# Designing a minibinder against a Sel1 repeat protein

The target was a Sel1 repeat family protein from Motilimonas pumila, or possibly one domain of it. The binding site spanned several helices and neighbouring loops, with tryptophans and aliphatic side chains lying alongside charged ones.

Target sequence: MKPIYIKAMLRHWSPLVILATLLFSTAVNATVKQGLEWAQQGEWWEAEPYFLAEANKGDPEAMFWLAKTHMRMGGEKIFGLGYLMLQSAELGYPWAMMELVDGPETYCSFFRLPCDDEWYDKAIEKW

Starting sequence of the 64-residue binder: MSLYEKLKKIFPDEKIDKEELKKGKNYPFLFDGPGLEKLIELIQNKTKEDFLIYVEIKKEYLKQ

Computed backbone of the complex, before any changes:
């Protein structure tokens, strides 16, 4: 069998590949964290791409924060935020569930989706 | 615990006026407002006790 890219990479570039893999994995694992550092400074436009990247991968925490970020950015960014929050809650993120309970200015109320106080109990259970 | 005590428990660094709270003051850090950074801190702690207190706070505010 001829050498393949993975074998050659491990044989000739092992220290660099291992270091690059660790750095890449660390950066990926920290992407939501980096977005939150920007959001905590009020830098919503800087935070958005970090949350968007992880939300596109199906991370419900990132979906929650992407919705919060877009709500702050406003304008056309608010399209679909109710469904985004619902998707986060359906994937089991308890903080998103808390936004779908009945009441004024909850995400379900604001975006005219069904509110459900059963989300309180589900959020406590999933936590 | 009272609403004031619950708020001080999970937002210990926030200045919360007990008398203004009795008058129905809404503290924006509970919702999408200027205090969102405090919610970030709470979520990053991820303690069950703090979450349960947050649930109680939200129920009290949304009943108003």
């Amino acid at each position: 069998m001829k050498p393949i890219y993975i074998k050659a990479m491990l044989r000739h570039w092992s220290p660099l590949v291992i270091l690059a893999t660790l750095l890449f994995s660390t950066a990926v694992n920290a992407t939501v964290k980096q977005g939150l550092e920007w959001a905590q400074q009020g830098e919503w436009w800087e935070a958005e791409p970090y949350f968007l990247a992880e939300a596109n991968k199906g991370d419900p925490e990132a979906m929650f924060w992407l919705a919060k970020t877009h709500m702050r950015m406003g304008g056309e960014k608010i399209f679909g935020l109710g469904y985004l929050m619902l998707q986060s809650a359906e994937l089991g993120y308890p903080w998103a569930m808390m936004e779908l309970v009945d009441g004024p200015e909850t995400y379900c109320s604001f975006f005219r989706l069904p509110c459900d106080d059963e989300w309180y109990d589900k959020a406590i259970e999933k936590w | 615990m009272s609403l004031y005590e619950k708020l001080k428990k999970i937002f210990p660094d926030e200045k919360i006026d007990k008398e203004e709270l009795k008058k129905g003051k809404n503290y924006p850090f509970l919702f999408d407002g200027p205090g969102l950074e405090k919610l970030i801190e709470l979520i990053q702690n991820k303690t069950k006790e703090d979450f349960l207190i947050y649930v109680e706070i939200k129920k009290e505010y949304l009943k108003q």

All structures and effects on binding described here came from computation, and none was measured in an experiment. Each mutant was made from the best design so far, the incumbent, and compared with it.

At the start, the binder's helix 4 lay against target W44, W65 and W95, while its helix 5 covered target W95, M98, Y120 and I124. The loop between these helices reached target W127, and D32 in the binder's helix 3 paired with target K68.

## Around the target's tryptophans

K46->M was predicted to boost binding. In the loop between helices 4 and 5, the lysine had rested on target W127 alone, whereas methionine lay against both W95 and W127. A flexible, uncharged side chain probably suited these indole rings better than one ending in a charge. Contacts also shifted farther away, where binder D32 gained a salt bridge to target R72. This mutant became the incumbent.

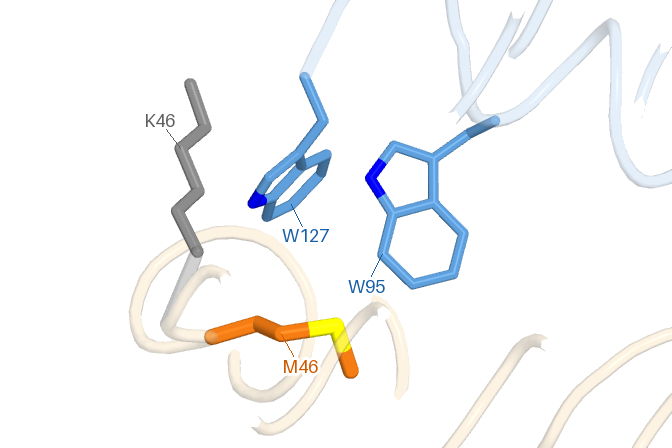
The binder's K46->M mutation beside target W95 and W127, with the old binder laid onto the new pose; in the close-ups, old side chains are gray, new ones orange and target residues blue. Dashes in these pictures mark polar contacts in a single prediction; only those that persist from model to model count as bonds in the text.

Predicted affinity increased greatly with L39->I/I43->L/I53->E. In helix 4, L39 had touched target F64, W65 and K68, but isoleucine made no lasting contact. Leucine at 43 gave up target F64, kept W65 and W95, and added a hydrogen bond from its backbone to W95. Position 53 in helix 5 stayed off the target, while binder E37 gained a salt bridge to target R72. Helix 4 may have settled more comfortably against the tryptophans, although no single mutation could be credited. All three were carried forward.

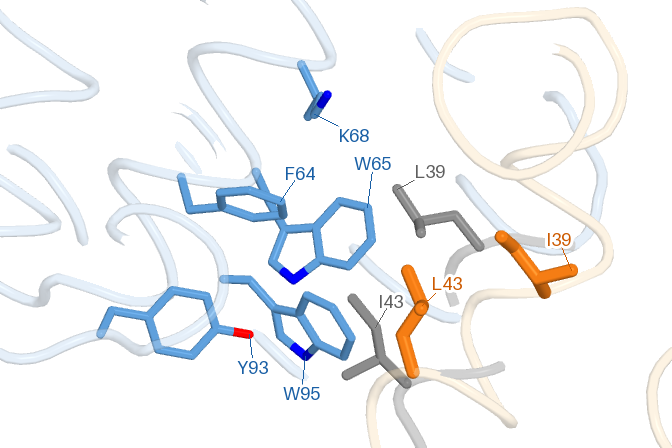
The binder's I43->L and L39->I mutations with target F64, W65, K68, Y93 and W95.

The mutant L36->N/M46->F/F51->L was predicted to bind far more weakly. Binder L36 in helix 4 had packed against target W44, W65 and K68, but the polar asparagine only grazed R72. In helix 5, F51 had spanned target W95, M98, A123, I124 and W127, of which leucine reached just I124 and W127. Phenylalanine at 46 kept the methionine's partners. Thinner nonpolar packing at 36 and 51 was thus a plausible cause, though the effects could not be separated. The incumbent stayed.

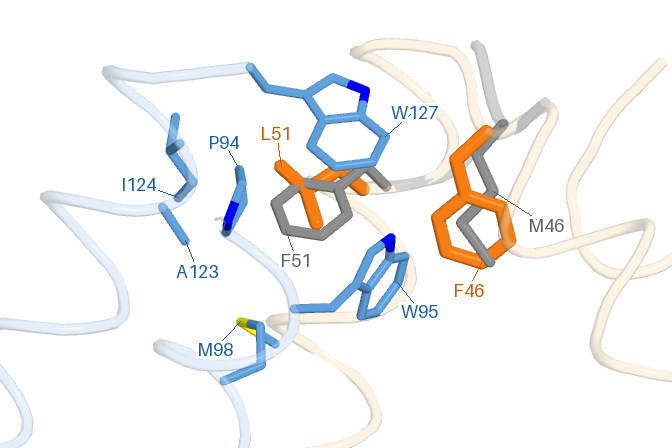
The binder's F51->L and M46->F mutations with target P94, W95, M98, A123, I124 and W127.

## The flanks of the interface

F31->M left predicted affinity essentially unchanged. The phenylalanine in helix 3 had no steady partner on the target. The mutant formed a hydrogen bond to target K68, but through the backbone, so the methionine side chain offered nothing evident. Binder L36 meanwhile lost touch with that lysine, and the mutation was not kept.

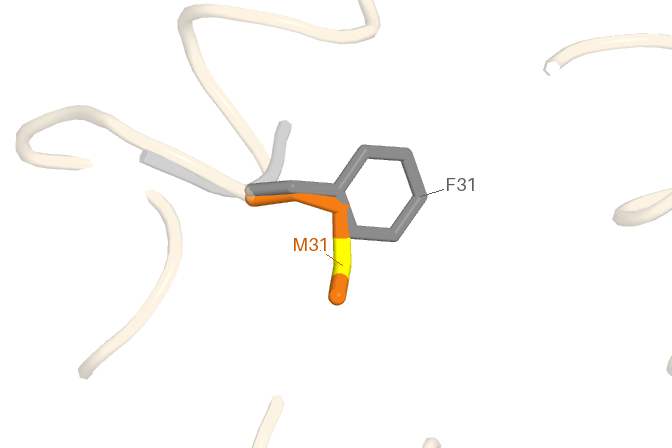
The binder's F31->M mutation, with no target residue near enough to be drawn.

M46->G/Y54->W was expected to reduce affinity sharply. Glycine, which has no side chain, lost the packing against target W95 and W127, and the backbone hydrogen bond to W127 went too. In helix 5, tryptophan at 54 kept target W95 but lost the tyrosine's contact with M98. Binder L36 also left target W44 and W65. An emptier, more flexible loop, a bulkier ring at 54, or both may have unseated the binder. The mutant was discarded.

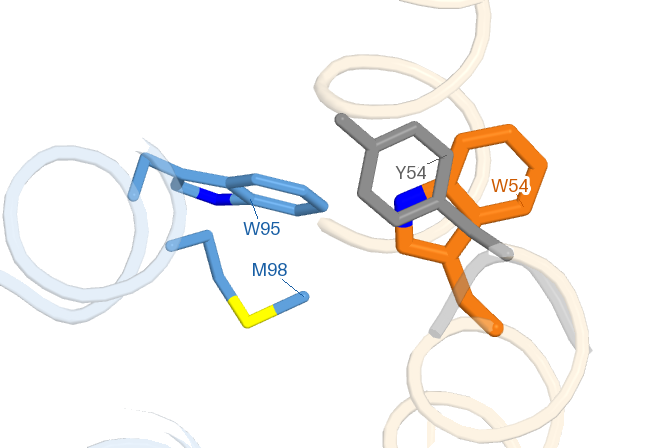
The binder's Y54->W mutation with target W95 and M98.

With L36->F/E37->Q, the binder was predicted to bind about as tightly as the incumbent. Phenylalanine preserved the leucine's contacts with target W44, W65 and K68 and extended to R72, suggesting room for a larger nonpolar group. Its neighbour Q37 still lay against target Q40 but lost G42 and, being uncharged, the salt bridge to R72. Either that salt bridge mattered little or the larger ring compensated. Neither mutation was retained.

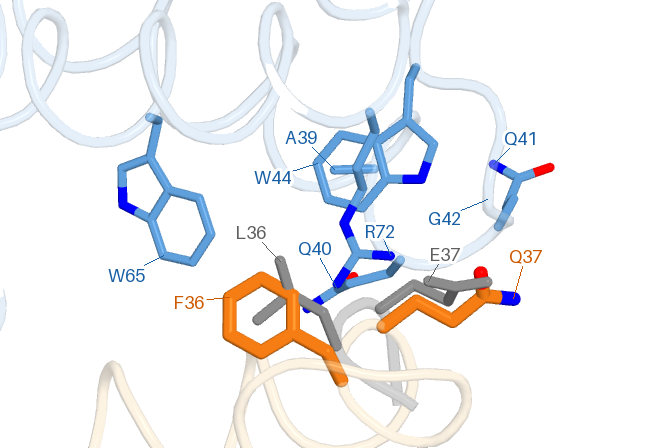
The binder's L36->F and E37->Q mutations near target Q40, G42, W44, W65 and R72.

D32->Q/L62->I made no appreciable difference to predicted binding. Glutamine in helix 3 gave up the salt bridge to target K68 and only brushed R72 and E105. At the end of helix 5, leucine had rested on target G103 and T106, whereas isoleucine skimmed that loop and Y120. Both original contacts therefore appeared dispensable, but the mutant offered no reason to replace the incumbent.

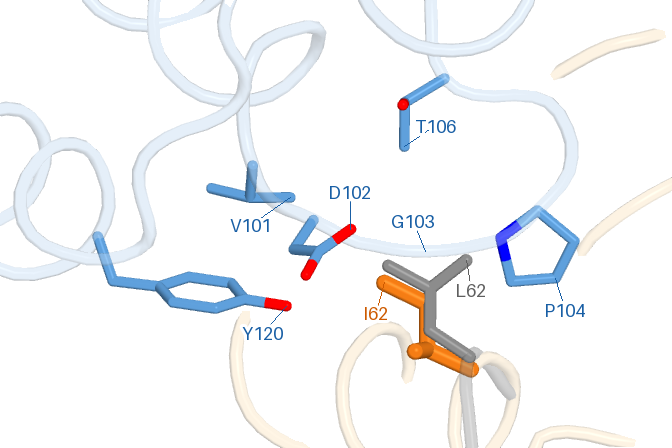
The binder's L62->I mutation near target V101, D102, G103, P104, T106 and Y120.

## Helices 4 and 5 and their connecting loop

L43->A/L52->F/Y54->N was predicted to diminish binding severely. In the incumbent, L43 had lain against target W65 and W95, L52 against I124, and Y54 against W95 and M98. The mutant could not be placed on the target with confidence, so its contacts were unknown. Shortening two side chains around target W95 might have hollowed out the interface, but crowding by F52 was also possible. The mutant was rejected.

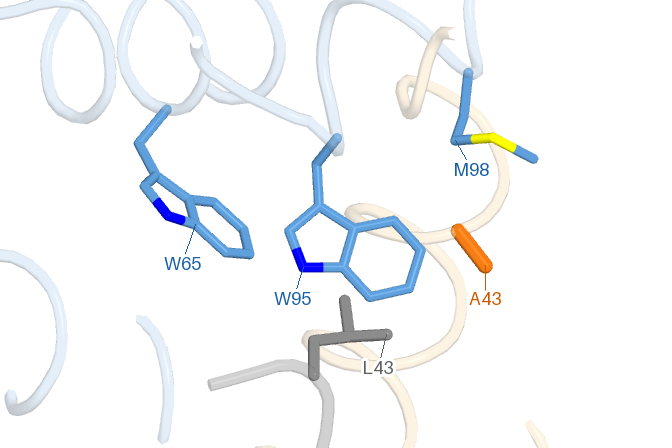
The binder's L43->A mutation with target W65, W95 and M98, the mutant laid onto the earlier design's pose.

Predicted affinity decreased steeply with E37->L. The glutamate in helix 4 had touched target Q40 and G42 and paired with R72. Leucine instead packed against target A39, Q40, W44 and W65, with a backbone hydrogen bond to Q40. At the same time, binder L36 lost target W44 and K68, and binder G33 lost its hydrogen bond to R72. Because glutamine had been tolerated here alongside F36, the missing charge was an unconvincing explanation by itself. More likely, leucine competed for the nonpolar surface and displaced its neighbours. E37 was kept.

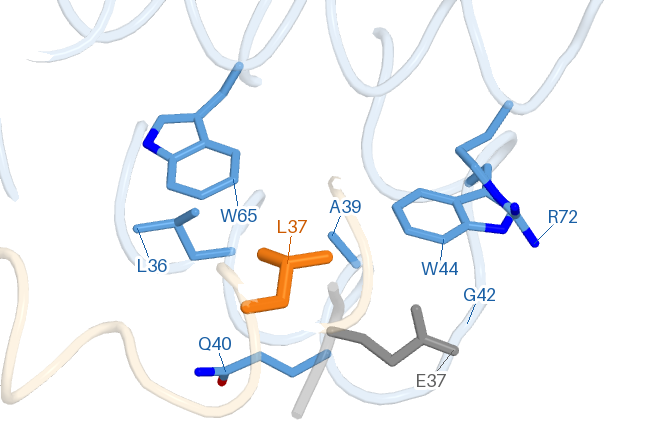
The binder's E37->L mutation near target A39, Q40, G42, W44, W65 and R72.

The combination E41->I/M46->Y/Y61->E was expected to reduce affinity greatly. Binder E41 in helix 4 had only grazed target Q40, M46 had bridged W95 and W127, and Y61 in helix 5 had hydrogen-bonded to E105. No reliable bound arrangement emerged for the mutant. Tyrosine may have fitted poorly by the tryptophans, or the new glutamate may have been repelled by target E105, but neither idea could be checked. The incumbent remained.

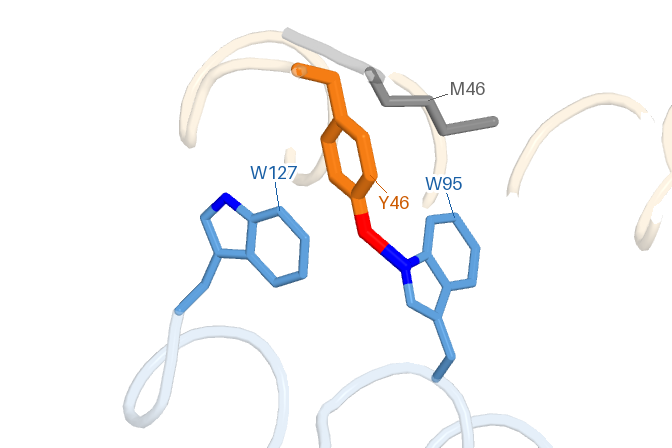
The binder's M46->Y mutation with target W95 and W127.

L52->I/Y61->H was predicted to leave binding much as it was. Isoleucine, similar to leucine in size and character, kept the contact with target I124. Histidine lost the tyrosine's hydrogen bond to target E105 and found no other partner, which suggested that this peripheral bond contributed little. The pair was not adopted.

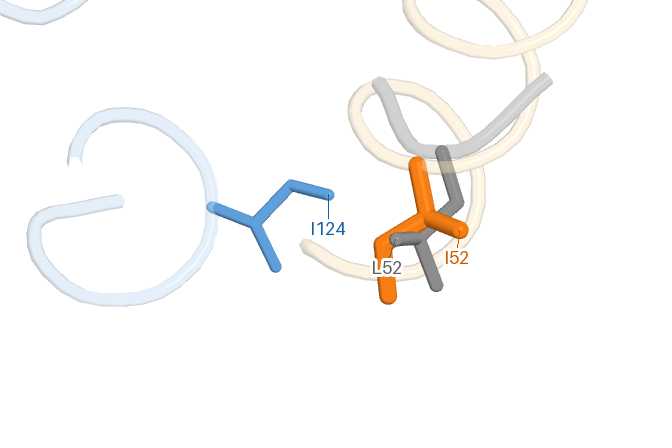
The binder's L52->I mutation beside target I124.

A large drop in predicted affinity followed I40->L/T47->W/L52->Y. Binder I40 in helix 4 had nestled among target L36, A39, Q40 and W65. T47 in the loop had made only glancing contact with target W127, and L52 had rested on I124. The mutant's placement was too uncertain to reveal new contacts. Altered branching at 40 or the bulky rings at 47 and 52 could have spoiled the fit, and none of the mutations was kept.

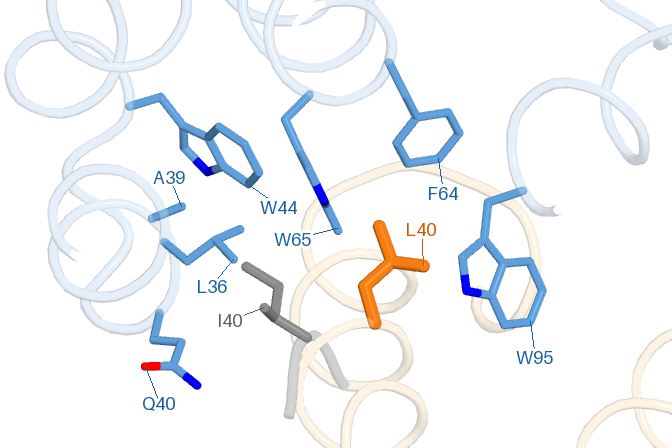
The binder's I40->L mutation near target L36, A39, Q40, W44 and W65, the mutant laid onto the earlier design's pose.

For L43->F, predicted affinity held steady. Phenylalanine retained both the packing and the backbone hydrogen bond with target W95, but no longer touched W65. Binder L36 also lost target W65 and K68, while binder D32 gained a salt bridge to R72. The position evidently accommodated a ring without profiting from it, so leucine stayed.

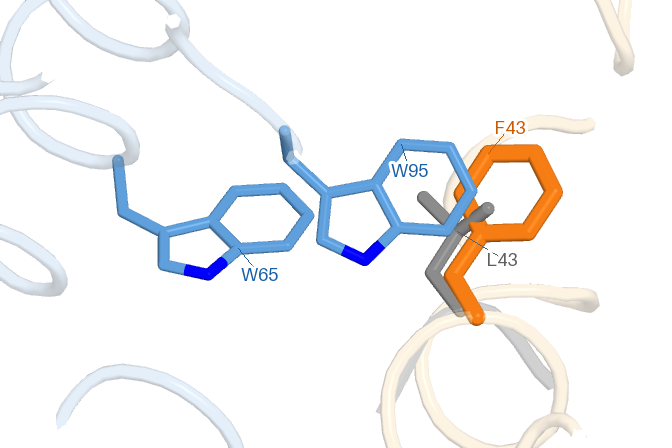
The binder's L43->F mutation with target W65 and W95.

The mutant L43->Q/L62->K was predicted to bind about as well as the incumbent. Glutamine lost target W65 and the backbone bond to W95, but still packed against W95 and formed a hydrogen bond to Y93. Lysine at 62 kept target G103 and T106 and bonded to the backbone of P104. Position 43 thus seemed to accept a polar group on a side chain long enough to cover W95, although K62 might have offset a cost. The incumbent was unchanged.

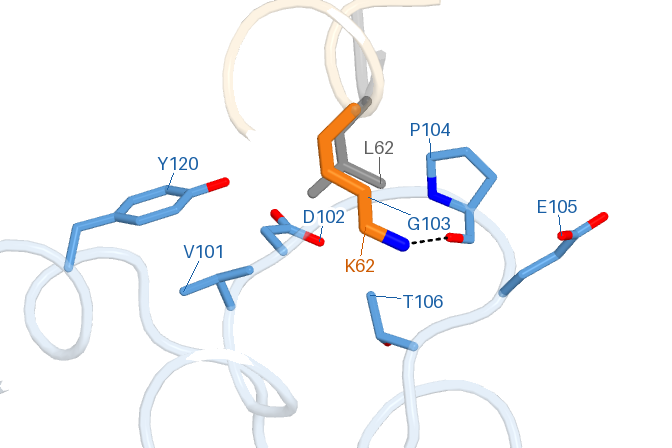
The binder's L62->K mutation near target G103, P104, E105 and T106.

## Helix 3 and the polar rim

P28->H/F29->Y was expected to enhance affinity. Neither position, both in helix 3, made steady contact with the target before or after. Binder E37 even lost its salt bridge to target R72, and binder Q44 its hydrogen bond to Y93, so the contacts did not explain the gain. An indirect effect on the binder's own conformation was one possibility. This mutant became the new incumbent.

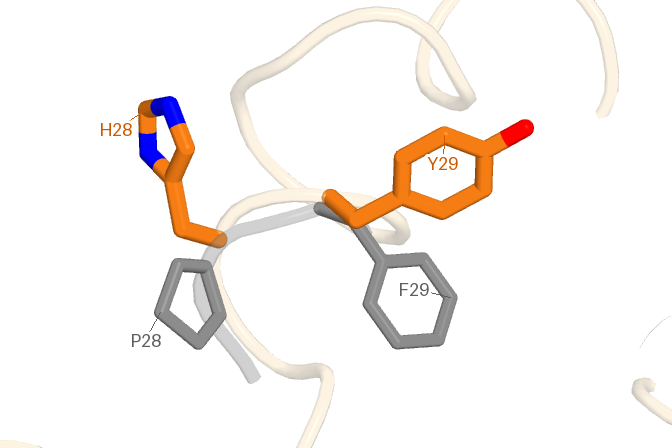
The binder's P28->H and F29->Y mutations, with no target residue close enough to be shown.

Predicted binding was indifferent to P34->A. The proline, in the loop before helix 4, had only brushed target R72, and alanine made no lasting contact. Little interaction had apparently been at stake, and proline was retained.

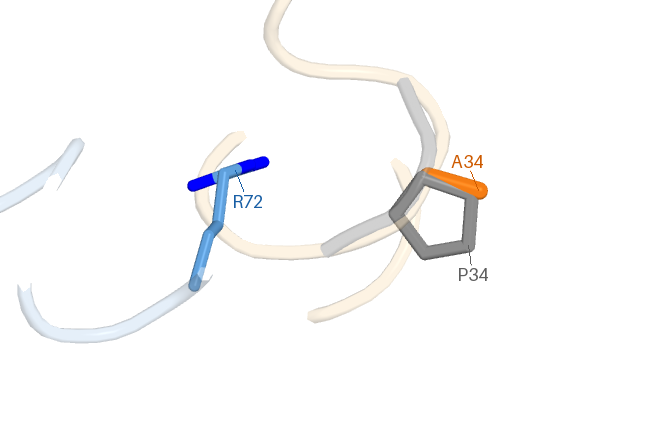
The binder's P34->A mutation near target R72.

K58->Y produced no clear change in predicted affinity. In helix 5, lysine had packed against target M98, hydrogen-bonded to its backbone and formed a salt bridge with E99. Tyrosine kept both interactions with M98 and exchanged the salt bridge for packing against target V101 and Y120. The trade appeared roughly even, and it was not carried forward.

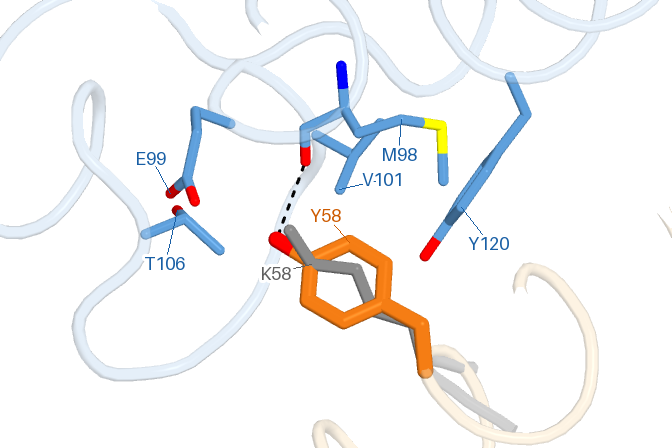
The binder's K58->Y mutation with target M98, E99, V101, T106 and Y120.

D32->F was predicted to diminish binding. The aspartate had paired with target K68, although it also lay near the like-charged E99. Phenylalanine merely grazed target K68, R72 and E105. Since the earlier mutant with glutamine had lost the same salt bridge without evident harm, the likelier problem was a large nonpolar ring among charged residues, with little to pack against. D32 was kept.

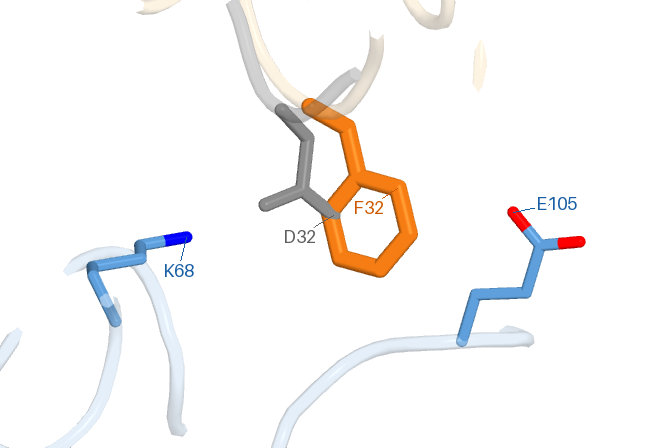
The binder's D32->F mutation with target K68 and E105.

## The interface as a whole

The best design carried P28->H/F29->Y/L39->I/I43->L/K46->M/I53->E. It was predicted to bind far more tightly than the starting design, with a confidently modelled interface.

Final sequence: MSLYEKLKKIFPDEKIDKEELKKGKNYHYLFDGPGLEKIIELLQNMTKEDFLEYVEIKKEYLKQ

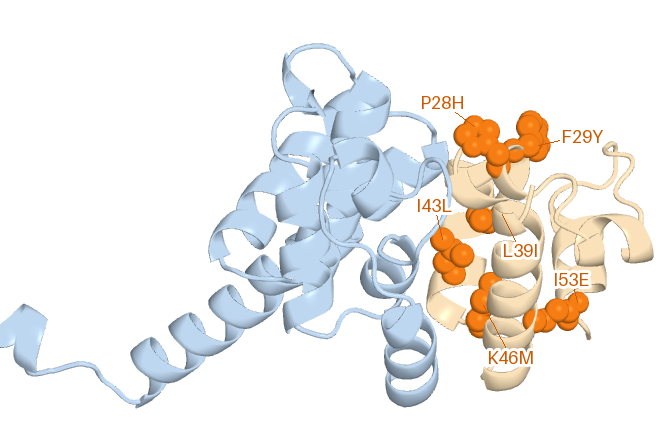
The final complex, with the target pale blue, the binder pale orange and the side chains that differ from the start shown as orange spheres.

The predictions favored nonpolar coverage of the target's tryptophans and the surface beside them. Binder L36 and I40 covered the region around target W44 and W65, with phenylalanine tolerated at 36. Position 43 suited a side chain that reached target W95, whether leucine, phenylalanine or glutamine. Methionine at 46, bridging target W95 and W127, was the one improvement traced to a single mutation. Binder F51, L52, Y54 and V55 extended the packing across target M98, Y120 and I124, and either lysine or tyrosine at 58 could bond to the backbone of M98.

At the rim, the predictions favored polar side chains at binder positions 32 and 37, although no particular salt bridge appeared essential. Leucine at 37 and phenylalanine at 32 were each disfavored on their own. On the weaker evidence of combined mutations, the predictions also argued against shrinking the side chains at 36, 43, 46, 51 and 54, or placing aromatic rings at 46, 47 and 52.